Client: The target is a bacterial DUF3892 domain-containing protein.

Its sequence is: MADVQVTCINKPHRDSKHESITHLGGTTWRWPRQDVVDSINAKTNTFYTLVDGKRANVGVVDGPNGQYLRTYADGVWNDNLLALPECSA

The starting minibinder is: SERDRELFREGMRIIRRAMFQGREAMREALREALRIVKASGNPELFREFVRRVNEMFVSEEYKELLREVLREQ

Consultant: Every structure and binding effect discussed here is a computed prediction rather than a measurement.

Client: The first step makes the binder edits Arg17Ala and Val58Thr. Arg17 rests against target Thr44, while Val58 lies along target Thr28, Trp29 and Arg30, pairing backbones with Thr28. What happens?

Consultant: The design is predicted to bind more tightly and becomes the baseline. Ala17 only grazes target Thr44. Thr58 keeps valine's contacts and adds hydrogen bonds to the target backbone at Thr27, Thr28 and Trp29. Adding a hydroxyl while keeping valine's branched shape may help, but neither edit is tested alone.

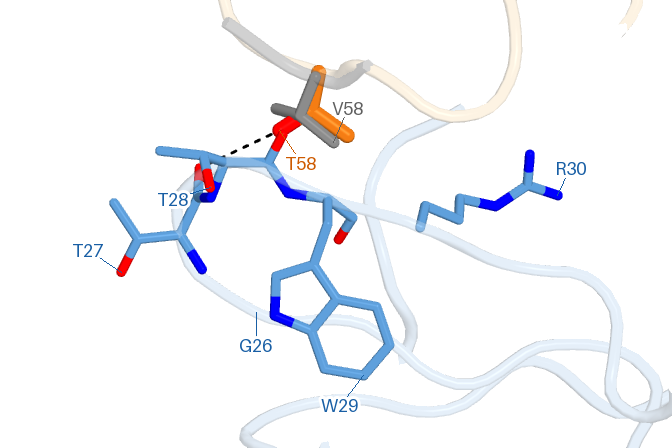
Val58Thr is shown with the old side chain in gray, the new one in orange and target Gly26 through Arg30 in blue. Only one of the repeated predictions is pictured each time, with dashes for its possible hydrogen bonds; the text counts only contacts that most of the models share.

Client: What about Arg16Met with Glu55Thr? Arg16, in the binder's first helix, leans on target Trp31 and forms a salt bridge with Asp35. Glu55 just brushes target Arg30.

Consultant: The predicted effect is strongly negative, so the baseline stays. No reliable bound arrangement emerges. Methionine cannot form the salt bridge, which may matter, though Glu55Thr could contribute.

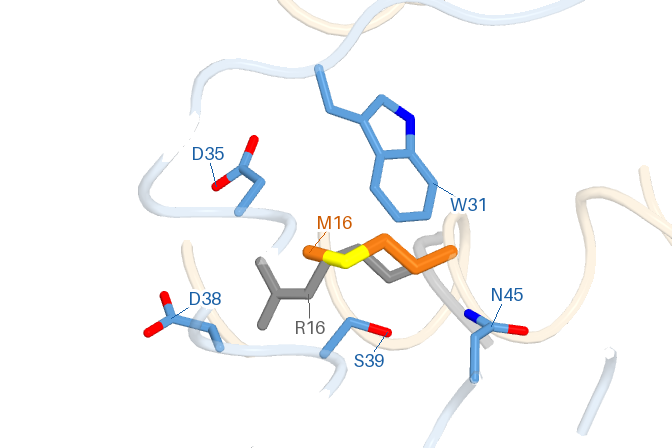
Arg16Met is shown near target Trp31, Asp35 and Asn45.

Client: Suppose Arg16Asp reverses the charge beside target Trp31 and Asp35?

Consultant: Predicted binding is about the same, and the baseline keeps arginine. Asp16 contacts target Trp31, Ser39 and Thr44, hydrogen-bonds to Ser39 and Asn45, and makes a backbone hydrogen bond to Asn45. These polar contacts seem to compensate for the lost salt bridge, so a positive charge looks dispensable here.

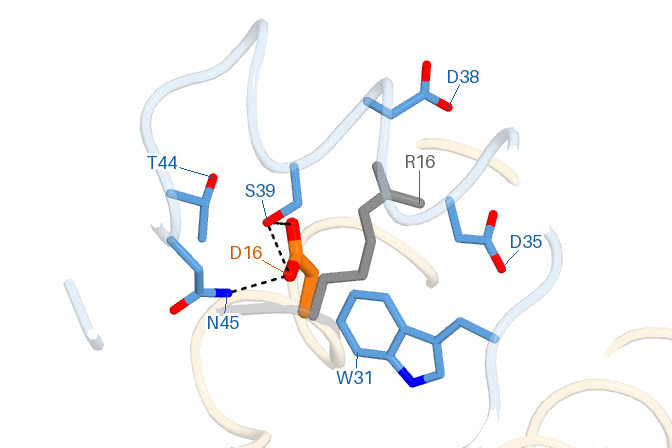
Arg16Asp appears with target Trp31, Asp35, Ser39, Thr44 and Asn45.

Client: The next step pairs Arg16Lys with Phe20Tyr. Arg16 has its salt bridge to target Asp35, and Phe20, in a binder loop, nestles among target Ala2, Val4, Trp29, Trp31 and Asn45.

Consultant: This variant is expected to be a much weaker binder and is dropped. Its placement on the target is uncertain. Tyrosine's hydroxyl may suit the largely nonpolar patch poorly, or lysine may miss arginine's hydrogen-bond geometry.

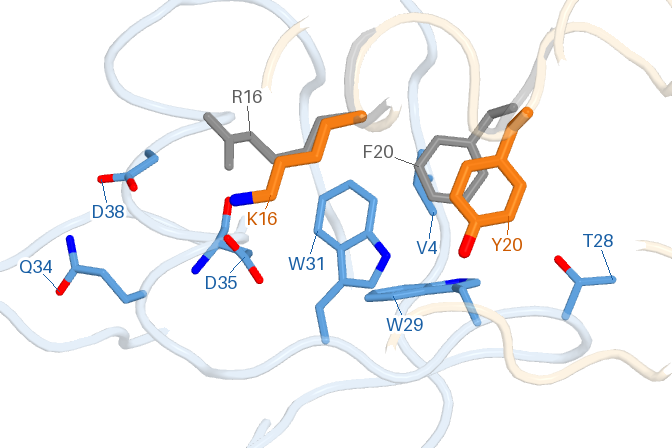
Phe20Tyr and Arg16Lys are overlaid on the earlier design's pose, near target Val4, Trp29, Trp31 and Asp35.

Client: And Arg16Phe alone, putting a ring where arginine meets target Trp31 and Asp35?

Consultant: It is far inferior by the score, so arginine stays. There is no dependable model of its contacts. Since aspartate is tolerated, I infer that this position needs a side chain able to hydrogen-bond, which phenylalanine cannot do.

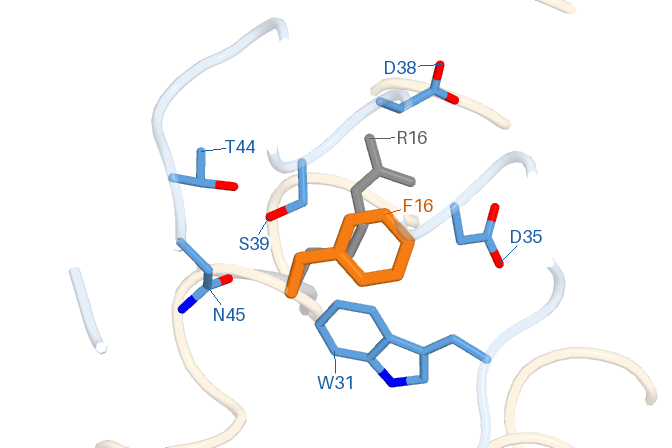
Arg16Phe is drawn beside target Trp31, Asp35, Asp38 and Ser39.

Client: What does Thr58Asp do? The binder's threonine hydrogen-bonds to the target backbone from Thr27 to Trp29.

Consultant: The modelled interface deteriorates sharply, and the edit is discarded. The binder has no well-defined placement. A carboxylate is costly to remove from water and cannot donate hydrogen bonds to backbone carbonyls, which may make it a poor fit against this stretch of the target.

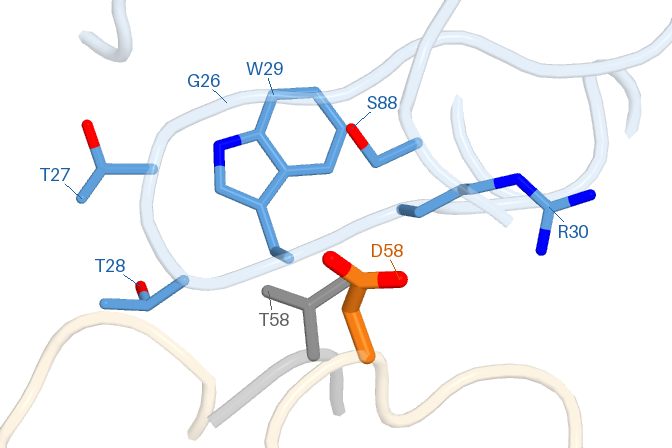
Thr58Asp is shown alongside target Gly26 through Arg30.

Client: How about Met56Phe, in the binder's third helix? Met56 sits against target Trp31 and shares a backbone hydrogen bond with Arg30.

Consultant: The variant is predicted to bind far more weakly, so methionine remains. Its contacts cannot be assigned reliably. Perhaps a rigid ring cannot fit where the flexible methionine adapts to the target's tryptophan.

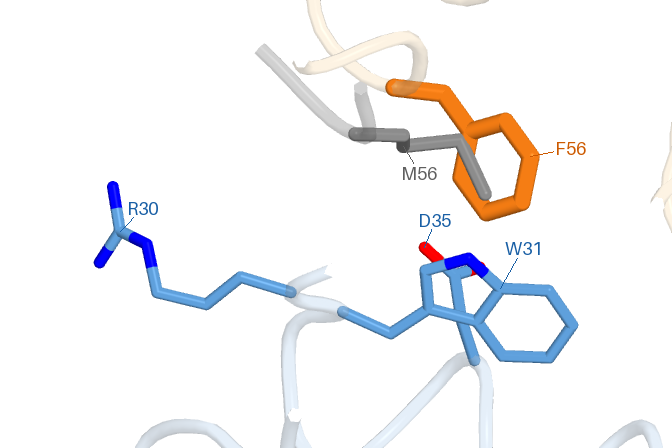
Met56Phe appears near target Arg30, Trp31 and Asp35.

Client: Now take Arg16Tyr with Met19Phe, both in the first helix. Arg16 meets target Trp31 and Asp35, and Met19 lies against target Trp29 and Trp31.

Consultant: The modelled interface improves greatly, and both edits enter the baseline. Tyr16 contacts target Trp31, Asp35, Asp38, Ser39 and Thr44, with a hydrogen bond to Asp35 and a backbone hydrogen bond to Asn45. Phe19 rests on target Trp31, and binder Ala17 settles against target Thr44. Meanwhile, binder Met56 loses its backbone bond to target Arg30, and binder Thr58 loses its bond to target Thr27 and its backbone pairing with Thr28. Tyrosine's combination of a broad ring and a polar tip may outweigh those losses, though Phe19 may share the credit.

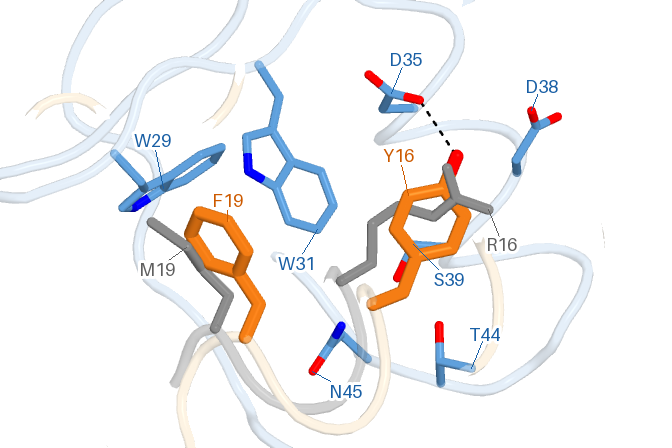
Arg16Tyr and Met19Phe are shown with target Trp29, Trp31, Asp35, Ser39 and Asn45.

Client: What if Tyr16Phe and Phe19Ile follow? Both existing rings touch target Trp31, and the tyrosine hydrogen-bonds to target Asp35.

Consultant: The predicted effect is large and negative, and neither edit is kept. No trustworthy complex emerges. Losing the hydroxyl is a plausible cause, consistent with Arg16Phe, but losing the ring at position 19 could also be responsible.

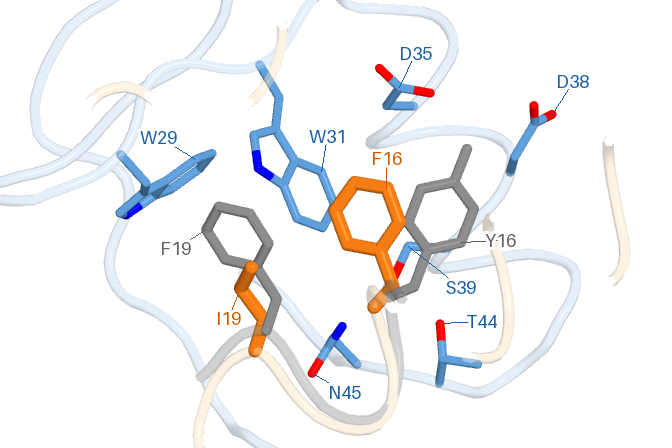
Tyr16Phe and Phe19Ile are superimposed on the earlier design's pose, beside target Trp29, Trp31 and Asp35.

Client: And Phe19Leu by itself, replacing that ring on target Trp31?

Consultant: It is expected to be a far weaker binder, so Phe19 stays. The bound arrangement is unresolved, but this single edit suggests that being hydrophobic is insufficient. Branched leucine may lack the flat face of phenylalanine or the flexible reach of the original methionine.

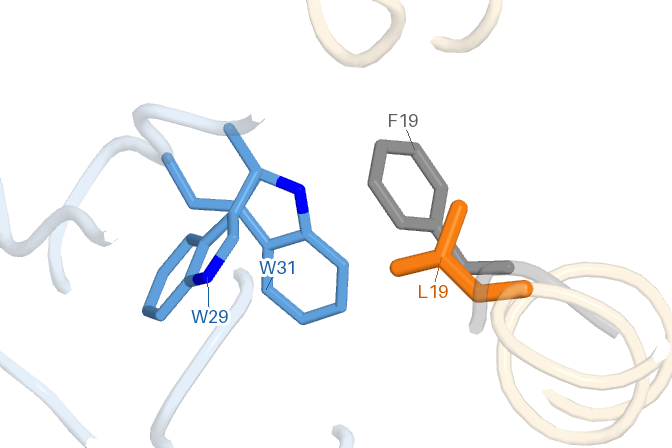
Phe19Leu is drawn with target Trp29 and Trp31.

Client: Another step combines Phe19Val and Phe20Tyr. Both phenylalanines contact target Trp31, and Phe20 also reaches target Ala2, Val4, Trp29 and Asn45.

Consultant: By the score this is far inferior, and the baseline holds. The prediction gives no credible placement. Valine may leave a gap, and tyrosine may bury a hydroxyl unfavorably, but their effects cannot be separated.

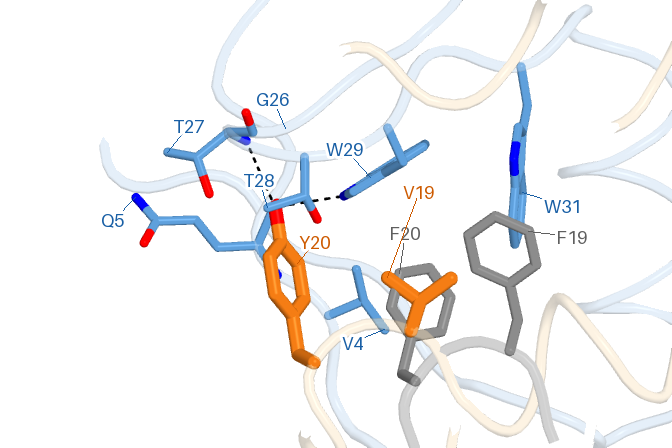
Phe20Tyr and Phe19Val appear near target Val4, Trp29 and Trp31.

Client: What about Phe57Met? This binder loop residue has no consistent contact with the target.

Consultant: The predicted effect is positive, and Met57 joins the baseline. It only skims target Thr28, but its neighbors recover their hydrogen bonds: Met56 pairs backbones with target Arg30 again, and Thr58 regains its bond to target Thr27 and its backbone pairing with Thr28. A more flexible side chain probably lets this segment settle against the target strand.

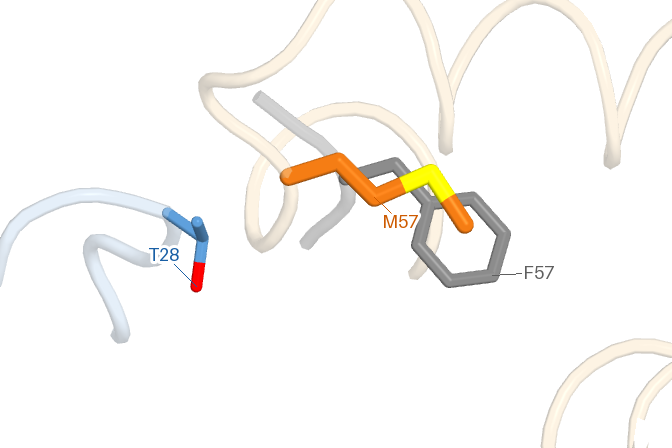
Phe57Met is shown next to target Thr28.

Client: How do Ile36Val and Ser59Ala fare? Ile36, in the binder's second helix, makes no lasting target contact, and Ser59, in the loop, brushes target Thr28.

Consultant: Predicted binding is essentially unchanged, so neither is adopted. Ala59 sits more fully against target Thr28, while Val36 stays out of the interface. The serine hydroxyl appears to contribute little.

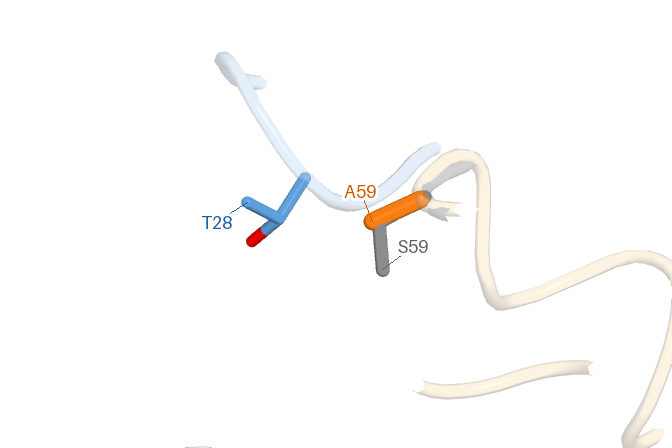
Ser59Ala is drawn beside target Thr28.

Client: And Arg23Val with Tyr62Leu, in the binder's second and fourth helices? Neither old residue steadily touches the target.

Consultant: The variant is level with the baseline by the score and is set aside. Val23 remains off the interface, and Leu62 only grazes target Thr28. Both are probably too peripheral to matter much.

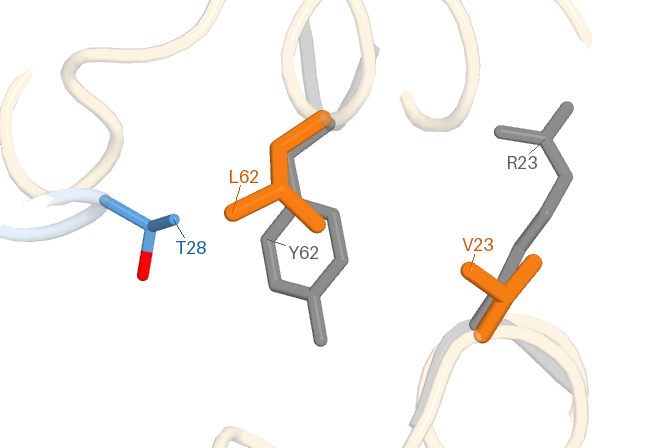
Tyr62Leu and Arg23Val are shown with target Thr28.

Client: What happens with Phe20Gly, which removes the ring lying among target Ala2, Val4, Trp29, Trp31 and Asn45?

Consultant: The design is predicted to bind much more weakly, and Phe20 is retained. No convincing complex forms in the model. Glycine presumably leaves the nonpolar patch uncovered and may also loosen the binder's loop.

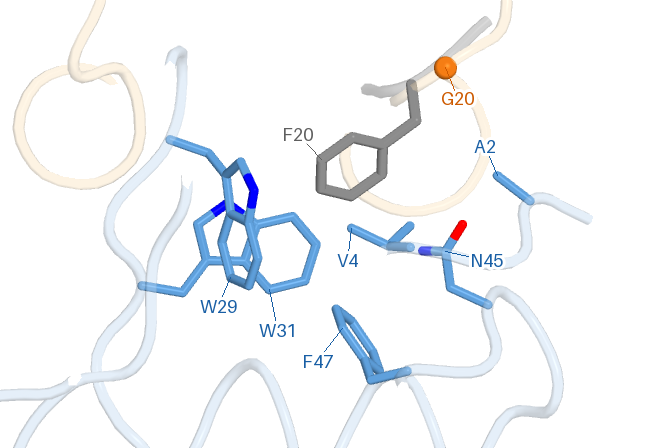
Phe20Gly is overlaid on the earlier design's pose, among target Ala2, Val4, Trp29, Trp31, Asn45 and Phe47.

Client: Consider Phe19Val with Thr58Val. In this baseline Phe19 touches both target Trp29 and Trp31, while Thr58 hydrogen-bonds along the target backbone from Thr27 to Trp29.

Consultant: The modelled interface deteriorates severely, so the pair is rejected. Val19 reaches only target Trp31. Val58 still lies along target Thr28 to Arg30 but loses the hydrogen bonds, and binder Met56 loses its backbone bond to target Arg30. Reduced tryptophan coverage and looser backbone pairing could both contribute.

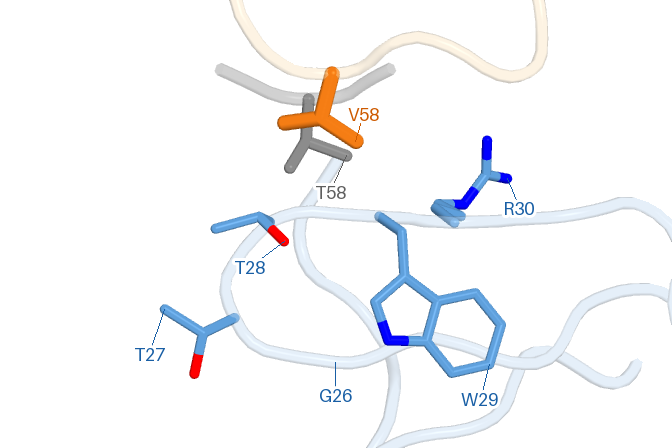
Thr58Val is shown against target Gly26 through Arg30.

Client: What if Thr58Val instead accompanies Ala39Glu? Thr58 has those same bonds, and binder Ala39, in the second helix, has no regular target contact.

Consultant: The predicted effect is roughly neutral, leaving the baseline in place. Glu39 stays out of the interface. Val58 lacks the hydroxyl's bonds but keeps its packing and its backbone pairing with target Thr28. Unless Ala39Glu compensates, that hydroxyl is dispensable here, which points to Phe19Val as the main problem in the previous step and cautions against crediting Thr58 alone in the first.

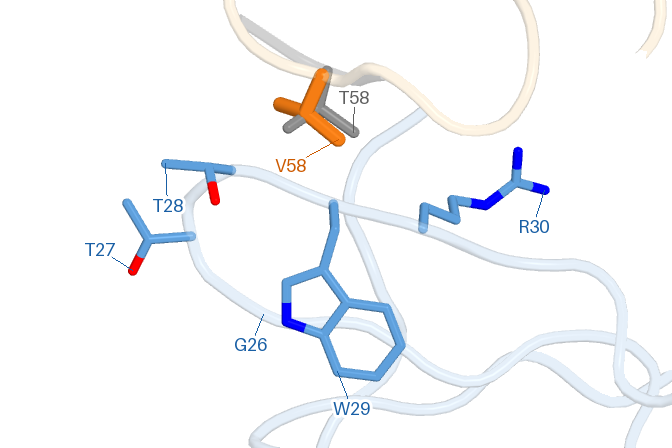
Thr58Val appears with target Thr27, Thr28, Trp29 and Arg30.

Client: What of Phe19Leu with Phe20Asn? Both rings lie against target Trp29 and Trp31.

Consultant: The pair is expected to make a much weaker binder and is dropped. Its position on the target is uncertain. Leucine already fares poorly alone, and small, polar asparagine probably covers the nonpolar patch badly.

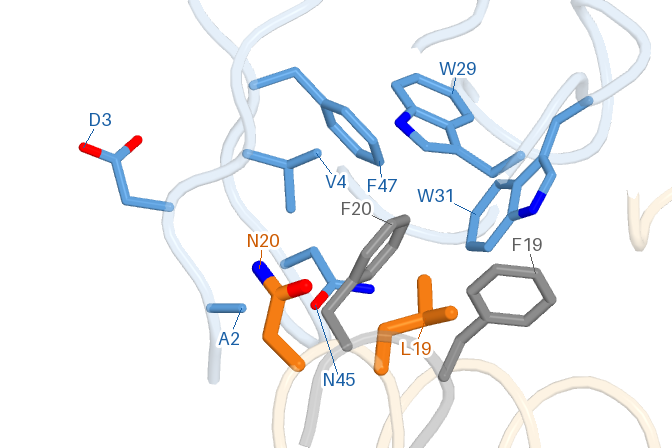
Phe20Asn and Phe19Leu are laid over the earlier design's pose, near target Ala2, Val4, Trp29 and Trp31.

Client: How about Gln21Leu and Glu55Gln? Gln21, in a binder loop, lightly touches target Met1 and Ala2, and Glu55, in the third helix, skims target Arg30.

Consultant: Expected binding hardly changes, and neither edit is carried forward. Leu21 grazes target Ala2, and Gln55 still brushes target Arg30. Binder Phe20 gains contact with target Phe47, without evident benefit. The edited positions seem too marginal to have much influence.

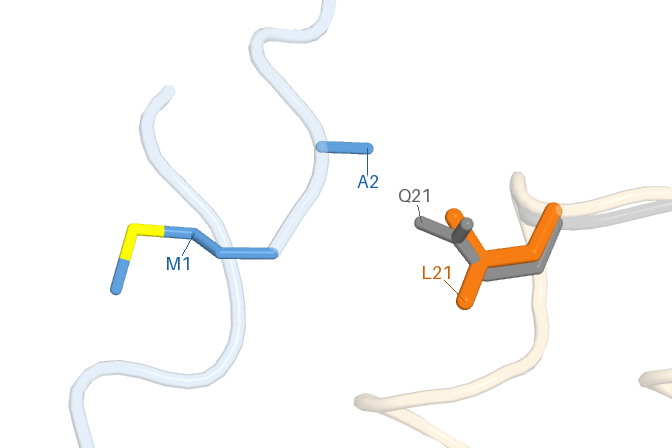
Gln21Leu is drawn beside target Met1 and Ala2.

Client: Which design comes out best overall?

Consultant: The baseline carrying Arg16Tyr, Arg17Ala, Met19Phe, Phe57Met and Val58Thr. It is predicted to bind far more tightly than the start, with a confidently modelled interface.

Its sequence is: SERDRELFREGMRIIYAAFFQGREAMREALREALRIVKASGNPELFREFVRRVNEMMTSEEYKELLREVLREQ

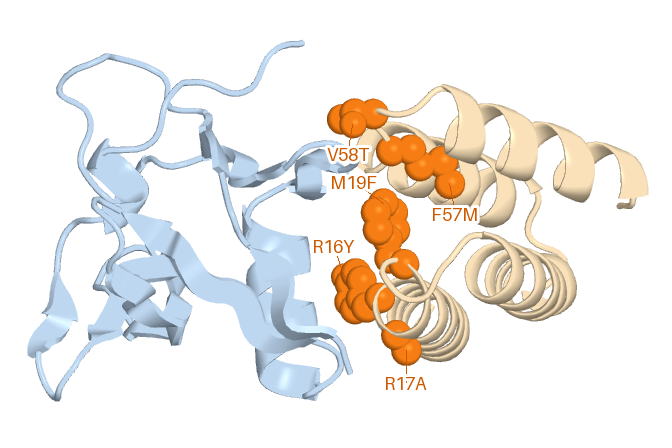
The whole final complex shows the target in pale blue and the binder in pale orange, with side chains that differ from the start as orange spheres.

Client: So what does this target want from a binder?

Consultant: The predictions favor covering target Trp29 and Trp31 with phenylalanines at binder positions 19 and 20. At position 16 they favor packing combined with hydrogen bonding, best seen with tyrosine reaching target Asp35, which also forms a salt bridge with binder Arg52. They also favor backbone pairing with target Thr28 and Arg30, supported by methionines at binder positions 56 and 57 and threonine or valine at 58. They argue against purely nonpolar side chains at 16, branched aliphatic ones at 19, glycine and probably polar ones at 20, phenylalanine at 56 and aspartate at 58.